Target, a thioredoxin from Gammaproteobacteria: MSSMTVRVELFHAPNCPRCERARILMRELAAGFGDRLDYRERDVVAALEDAARLGILATPTIVIDGRLAFTGLPAKDSLQTALQTAVEAEDRAEP

Starting binder, a nanobody (VHH): DVQLQASGGGSVQAGGSLRLSCVASQNIERLAAIGWYRQVPGSQRERVALIIFDYIKYAGSVEGRFTISRDNAKNSIYLQMNNLKPEDSAVYYCRAYSAGSYWGQGTQVTVSS

Folding the sequences together gives this model.
Amino acid sequence: MSSMTVRVELFHAPNCPRCERARILMRELAAGFGDRLDYRERDVVAALEDAARLGILATPTIVIDGRLAFTGLPAKDSLQTALQTAVEAEDRAEP
Amino acid sequence: DVQLQASGGGSVQAGGSLRLSCVASQNIERLAAIGWYRQVPGSQRERVALIIFDYIKYAGSVEGRFTISRDNAKNSIYLQMNNLKPEDSAVYYCRAYSAGSYWGQGTQVTVSS
Repeated sequence: MSSMTVRVELFHAPNCPRCERARILMRELAAGFGDRLDYRERDVVAALEDAARLGILATPTIVIDGRLAFTGLPAKDSLQTALQTAVEAEDRAEP
Repeated sequence: DVQLQASGGGSVQAGGSLRLSCVASQNIERLAAIGWYRQVPGSQRERVALIIFDYIKYAGSVEGRFTISRDNAKNSIYLQMNNLKPEDSAVYYCRAYSAGSYWGQGTQVTVSS
């Protein structure tokens, strides 16, 4: 995988309706970015040490390139803008 | 950093009960998770009970017998252990997850037949 791919992680837990809605939203938006996004869903219990290191205190939480972007279910426009900005930043990261 | 102090271990006969306590040096509501692990000599520590956000998770071997709880005002968690079995004999540790993970000192639980 290219080092220019934006990593997006959705941290979720079982029995979490907002996590389900966030998953649907991310799948919709990620489809528009193709190979420019590496989108992963992470169970917060299975990834507990990473969640703790990132300061995650609730689900859903969306992490973009290792930094907290949203806690809770974000507005679609806000999430779209954050993803677009991250993708554009990778395109400009040439020496 | 989070400092943790566990206590309440002891010796009991099978079928008995014990209650473990763990006091944290900072507000446990700010932790990603906090819970209990146990270890017998020669084995890895295994997770027994965990409070993570609004969820509680137990190891299958203790579900229905052990209850984790917390008292945010006292920065404490507890493990009520009922119907104890010899297989529950171990050193019990509390562990907190914040920017890193932190272990308390162990407290020995010994269950005799």

The site centres on a helical stretch of the target, L48 to L54, flanked by loops carrying V44, V45 and G55 to T59, with the loop around P14 nearby. It is largely nonpolar, with charges at E49 and R53. All three of the binder's CDR loops reach it. Numbering is sequential along each chain and follows no antibody scheme.

All structures and binding effects here are computed, not measured, and may be mistaken. Each trial is compared with the incumbent, the best design up to that point, and every swap is in the binder.

## Trial 1

A33->G removes a CDR1 methyl group that rests on target L48. Predicted affinity is about unchanged, and the starting design remains the incumbent. The variant has no reliable pose, so its contacts cannot explain the tie.

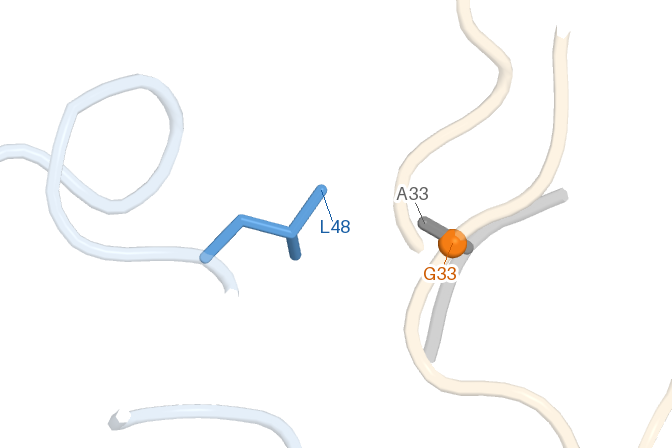
A33->G beside target L48, with the old side chain in gray, the new one in orange and target residues in blue. Throughout, dashed lines are the polar contacts of just the one model drawn; the discussion ignores those that don't recur across predictions.

## Trial 2

F53->M replaces a CDR2 ring that lies against target V44, I56, L57, A58 and T59. The variant outperforms in silico and becomes the incumbent.

M53 keeps all of these partners except T59, and binder Y55 moves from target A13 to P14 and V45. Binder L50 loses its packing on target L48, and binder R95 its salt bridge to target E49. A flexible nonpolar chain may fit this patch more easily than a rigid ring.

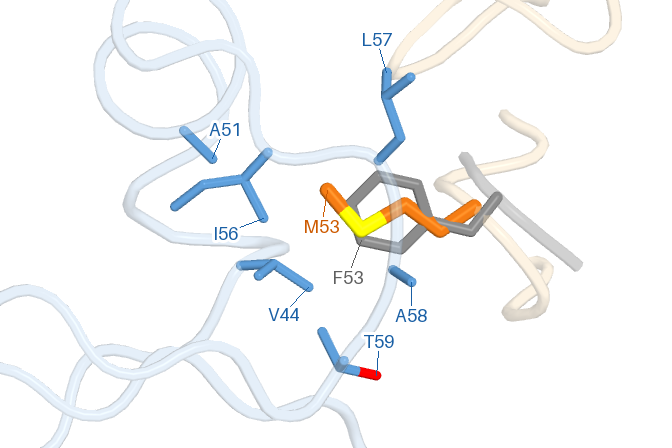
F53->M among target V44, A51 and I56 to T59.

## Trial 3

I52->A + Y55->F + S98->D alters two CDR2 residues and one in CDR3. I52 contacts target V44 and V45, Y55 contacts P14 and V45, and S98 grazes A52 and R53. Predicted affinity decreases, and the swaps are dropped.

The pose shifts. Binder A52 reaches only target L48, F55 spreads over A13, V44, V45 and L48, and D98 makes no lasting contact. Shrinking position 52 may unseat CDR2, although no swap is isolated.

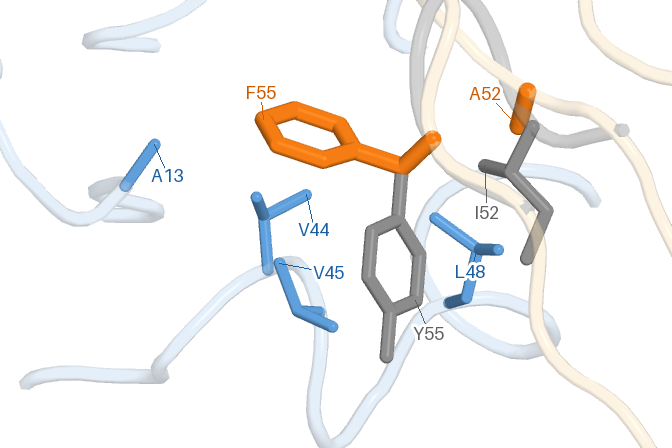
Y55->F and I52->A near target A13, V44, V45 and L48, with the old binder laid onto the new pose.

## Trial 4

Y97->R exchanges a CDR3 ring that sits on target L48 and E49 for a positive charge. The variant is much less likely to bind, by the model, and is discarded.

No reliable pose emerges. Arginine could in principle pair with target E49, but the ring's broad packing surface probably matters more here.

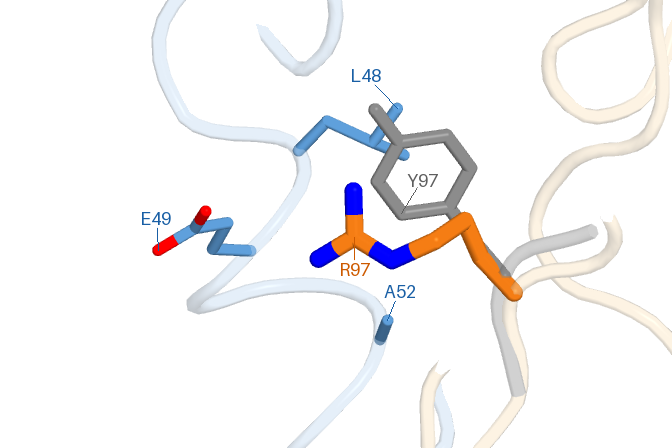
Y97->R beside target L48, E49 and A52.

## Trial 5

I52->P + M53->F + Y55->L reworks CDR2, where I52 meets target V44 and V45, M53 meets V44 and I56 to A58, and Y55 meets P14 and V45. The set is predicted to weaken binding sharply and is rejected.

The model cannot place this variant with confidence. Proline restricts the backbone and removes an amide hydrogen, so it may distort the loop, but the swaps are not separated here.

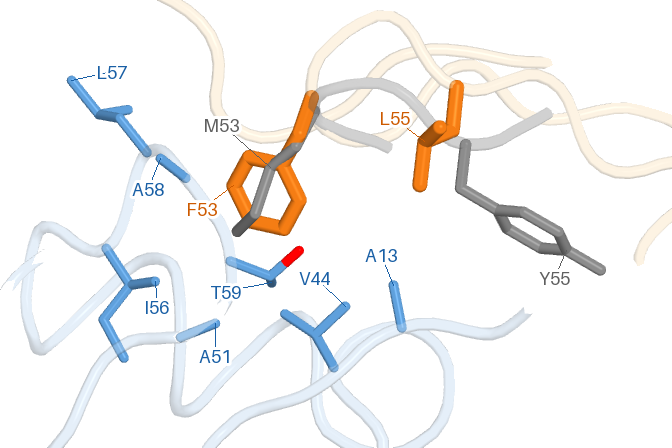
M53->F and Y55->L near target A13, V44, A51 and I56 to T59.

## Trial 6

R30->S + M53->F + Y55->L repeats two of those swaps with one in CDR1, where R30 only brushes target L57. M53 and Y55 start from the same contacts as before. This variant underperforms in silico, and the incumbent stays.

S30 has no steady partner, and L55 only skims target A13 and P14. F53 regains target T59 and the salt bridge from binder R95 returns, which is evidently not enough. The milder loss suggests that proline adds to the damage in trial 5.

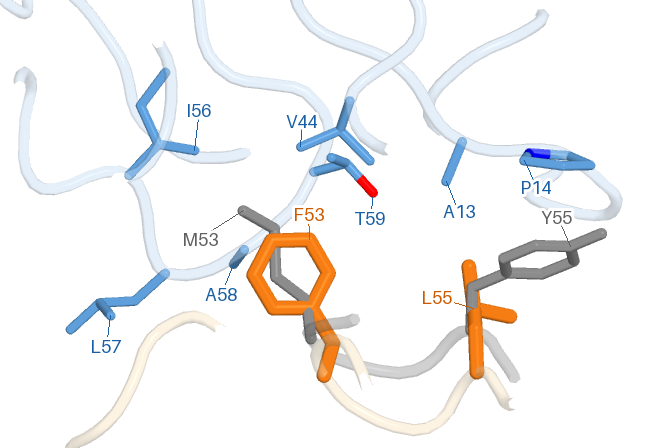
M53->F and Y55->L near target A13, P14, V44 and I56 to T59.

## Trial 7

M53->N puts a short amide where methionine covers target V44, I56, L57 and A58. Predicted affinity decreases steeply, so M53 is retained.

No dependable pose is found. Both methionine and phenylalanine can occupy this patch, which suggests that it needs a sizeable nonpolar side chain and cannot repay the cost of stripping water from an amide.

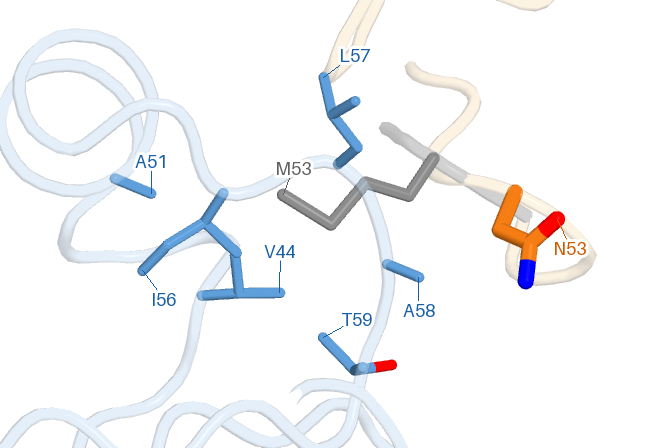
M53->N among target V44, A51 and I56 to T59.

## Trial 8

A32->S + I52->V + A99->R changes all three CDRs. Binder A32 rests on target A52, I52 rests on V44 and V45, and A99 lightly touches A52 and R53. The combination is predicted to strengthen binding, and all three swaps enter the incumbent.

S32 keeps target A52 and adds a hydrogen bond to the I56 backbone. V52 contacts target L48 as well as V44 and V45, and R99 forms backbone-to-backbone hydrogen bonds with target A52 and R53. Binder Y97 loses its packing on target E49. Satisfying exposed backbone groups plausibly helps, but the credit cannot be divided.

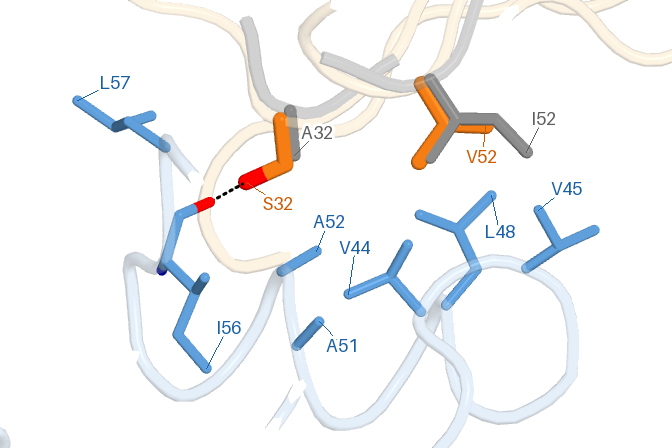
I52->V and A32->S near target V44, V45, L48, A51, A52, I56 and L57.

## Trial 9

L50->P + K57->Y + R99->S replaces a residue that grazes target L48, one with no steady contact, and one bonded to the backbone of target A52 and R53. The variant underperforms badly in silico and is not kept.

P50 makes no lasting contact, and S99 retains only the bond to target A52. Y57 takes over target P14 and V45, while binder Y55 moves to target C16. The lost bond, the displaced tyrosine or a proline-distorted strand could each contribute.

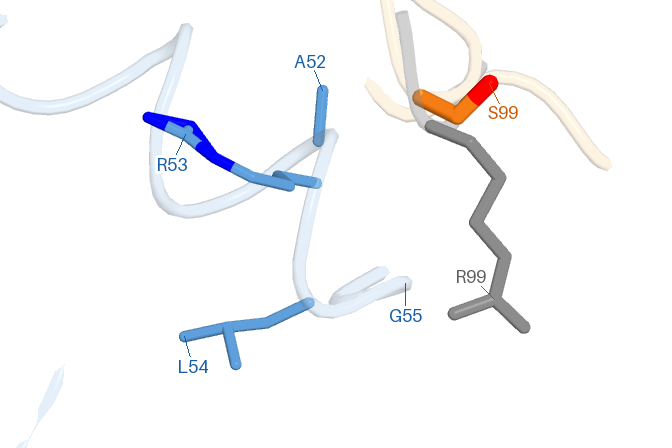
R99->S beside target A52, R53, L54 and G55.

## Trial 10

A33->G is tried on the current incumbent, where A33 still contacts target L48. The model finds it about equally likely to bind, and the incumbent stands.

G33 only brushes target A52. Binder S32 moves its hydrogen bond from target I56 to A52, binder Y37 bonds to target E49, and V52 loses target V44 and V45. These gains and losses may roughly cancel.

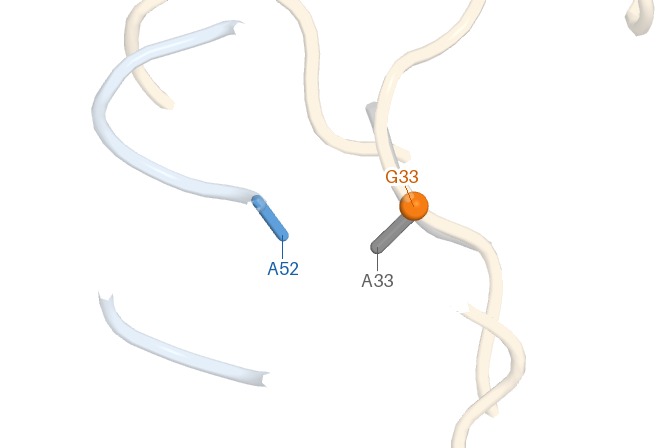
A33->G near target A52, with the old binder laid onto the new pose.

## Trial 11

V52->N gives a polar group to the position that contacts target V44, V45 and L48. This is predicted to weaken binding greatly, and valine stays.

N52 leaves that cluster and hydrogen-bonds to the backbone of target L57, while binder M53 loses target V44 and I56. Binder D54 gains a bond to the target T59 backbone, but the new polar contacts apparently cannot replace the nonpolar packing.

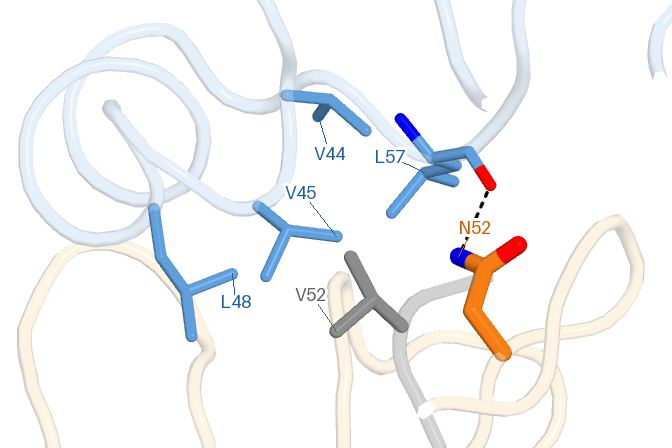
V52->N near target V44, V45, L48 and L57.

## Trial 12

L31->F + A33->G + K57->A changes a residue that skims target L57, the methyl on target L48, and a lysine with no steady partner. Predicted affinity increases, and the variant becomes the incumbent.

F31, G33 and A57 make only glancing contact, with target L57, L48 and V45 respectively, and binder Y97 regains target E49. These contacts do little to explain the gain. A33->G alone is neutral in earlier trials, so the other swaps or the combination may be responsible.

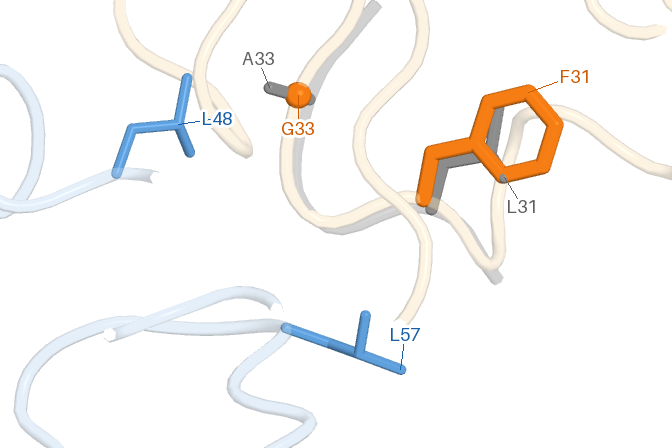
A33->G and L31->F near target L48 and L57.

## Trial 13

S32->K + V52->I + Y97->L alters three interface residues. S32 contacts target A52 and bonds to the I56 backbone, V52 contacts V44, V45 and L48, and Y97 covers L48, E49 and A52. By the model, the variant is far less likely to bind, and it is set aside.

It has no reliable pose. Earlier incumbents accommodate I52, so the long, charged K32 and the missing ring at 97 are the likelier causes.

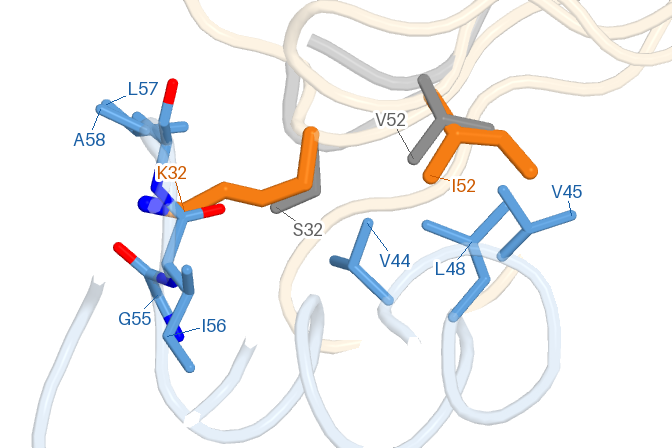
S32->K and V52->I near target V44, V45, L48 and G55 to A58, with the variant laid onto the earlier design's pose.

## Trial 14

In R30->I + Y55->M + R99->W, the old R30 grazes target L57 and Y55 lies on P14 and V45. R99 by now bonds to the backbone of target A52, R53 and L54 and rests on G55. Predicted affinity decreases markedly, leaving the incumbent in place.

I30 remains peripheral, M55 moves to target V44, V45 and L48, and W99 has no steady contact. Binder S32 and R47 lose their backbone bonds to target I56 and V45. Losing the R99 network at the end of the helix is a plausible cause, though it is not isolated.

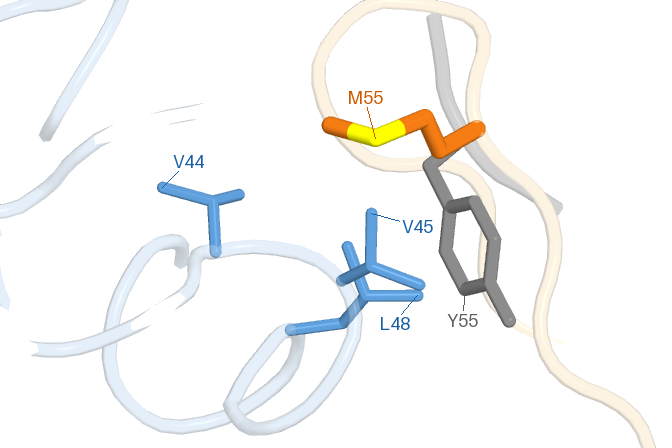
Y55->M near target V44, V45 and L48, with the old binder laid onto the new pose.

## Trial 15

S32->G deletes the side chain that contacts target A52 at the position bonded to the I56 backbone. The variant underperforms by a wide margin in silico, and serine is kept.

G32 only skims target A52 and G55 to L57. The pose shifts, with binder Y37, R47 and L50 engaging target E49 while V52 loses V44 and V45. A small side chain at 32 appears to help hold the binder in register.

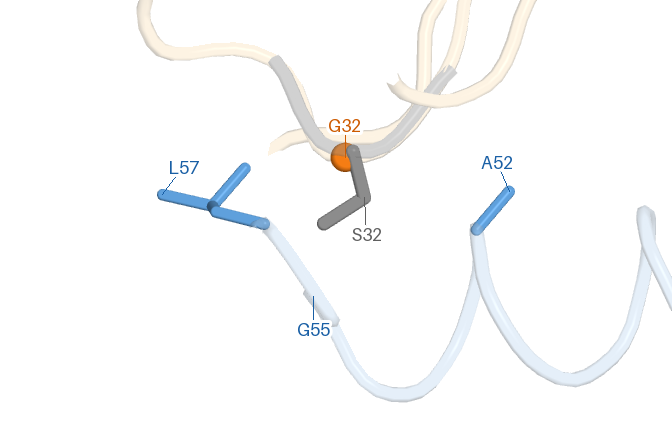
S32->G near target A52, G55 and L57, with the old binder laid onto the new pose.

## Trial 16

R95->S replaces the CDR3 arginine that forms a salt bridge with target E49 in the incumbent. Predicted affinity is essentially level, and the swap is not adopted.

S95 has no steady contact. The bridge seems to add little, perhaps because water solvates both charges nearly as well when they are apart.

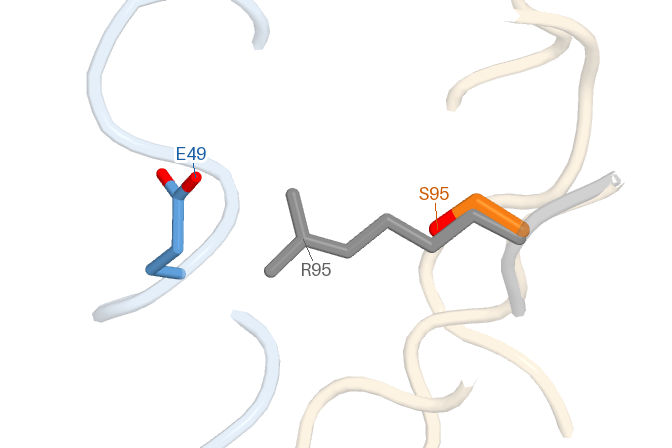
R95->S beside target E49.

## Trial 17

S98->L enlarges a CDR3 residue that just brushes target A52. The swap is predicted to weaken binding and is dropped.

L98 finds no steady partner, and the pose shifts. Binder S32, R47 and V52 lose their contacts with target I56, V45 and V44, respectively. The effect is probably indirect, through the shape of the loop between binder Y97 and R99.

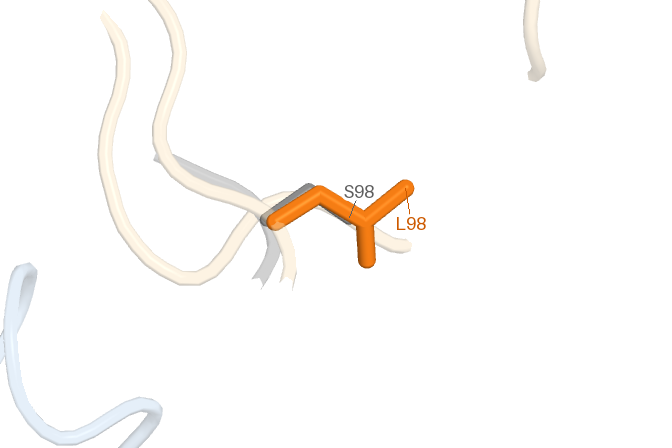
S98->L, with the old binder laid onto the new pose and no target residue close enough to be drawn.

## Trial 18

S32->Y + R95->K + Y97->Q changes the serine at target A52 and I56, the arginine paired with E49, and the ring over L48, E49 and A52. Binding is much less likely, by the model, and the incumbent holds.

Y32 keeps the bond to target I56 and contacts L48, A51, A52 and I56. K95 keeps the salt bridge, and Q97 retains target L48 and E49. However, binder V52 loses target V44, M53 loses I56, and R99 loses its bond to A52. Bulk at 32 may displace neighbouring contacts, and losing the ring at 97 may add to the cost.

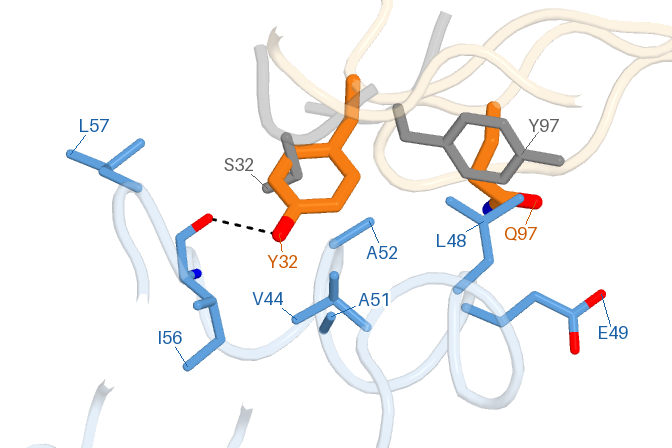
S32->Y and Y97->Q near target V44, L48, E49, A51, A52, I56 and L57.

## Trial 19

S32->E places a longer, acidic side chain where serine contacts target A52 and bonds to the I56 backbone. Predicted affinity decreases, and the swap is rejected.

E32 touches target A52, G55 and L57 without that hydrogen bond. Binder M53 loses target V44, and R99 loses its bond to target A52. A carboxylate cannot donate a hydrogen bond to a backbone carbonyl, and it probably crowds this spot as well.

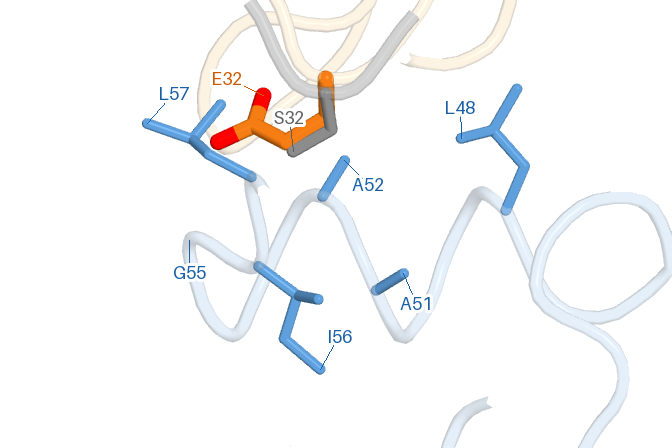
S32->E near target L48, A51, A52 and G55 to L57.

## What the target favors

The best design is the incumbent from trial 12: DVQLQASGGGSVQAGGSLRLSCVASQNIERFSGIGWYRQVPGSQRERVALIVMDYIAYAGSVEGRFTISRDNAKNSIYLQMNNLKPEDSAVYYCRAYSRGSYWGQGTQVTVSS

It carries L31->F + A32->S + A33->G + I52->V + F53->M + K57->A + A99->R. It far outperforms the starting design in silico, and its interface is modelled with confidence.

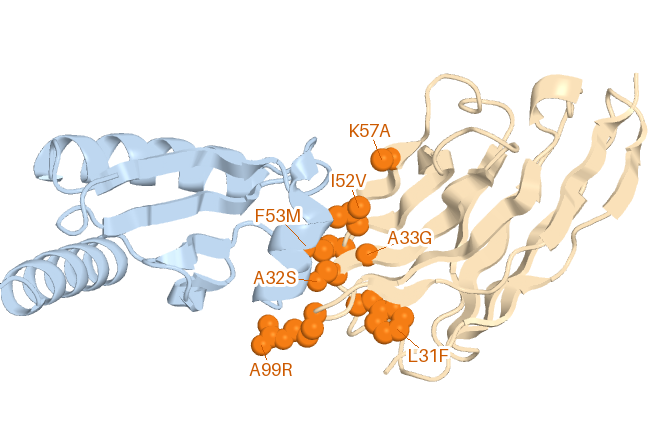
The whole final complex, with the target in pale blue, the binder in pale orange and side chains that differ from the start as orange spheres.

The predictions favor a nonpolar CDR2 core, with a branched side chain such as valine at binder position 52 against target V44, V45 and L48, and methionine at 53 against V44 and I56 to A58. They also favor a ring at 97, with tyrosine covering target L48, E49 and A52. Tyrosine at 55 contacts target P14 and V45, although it is never varied alone.

Around this core, the predictions favor hydrogen bonds to the target's backbone: from a small serine at 32 to I56, from arginine at 99 to A52 through L54, and from framework R47 to V45. The case for R99 rests on combined swaps, and R47 is never varied. The salt bridge from binder R95 to target E49 appears dispensable, and position 33 accepts alanine or glycine.

The predictions disfavor asparagine at 52 or 53, arginine at 97, glycine or glutamate at 32, and leucine at 98. Combinations with a large residue at 32, or with proline at 50 or 52, also fare poorly in the model. New contacts seldom make up for disturbing the nonpolar core or the backbone bonds around it.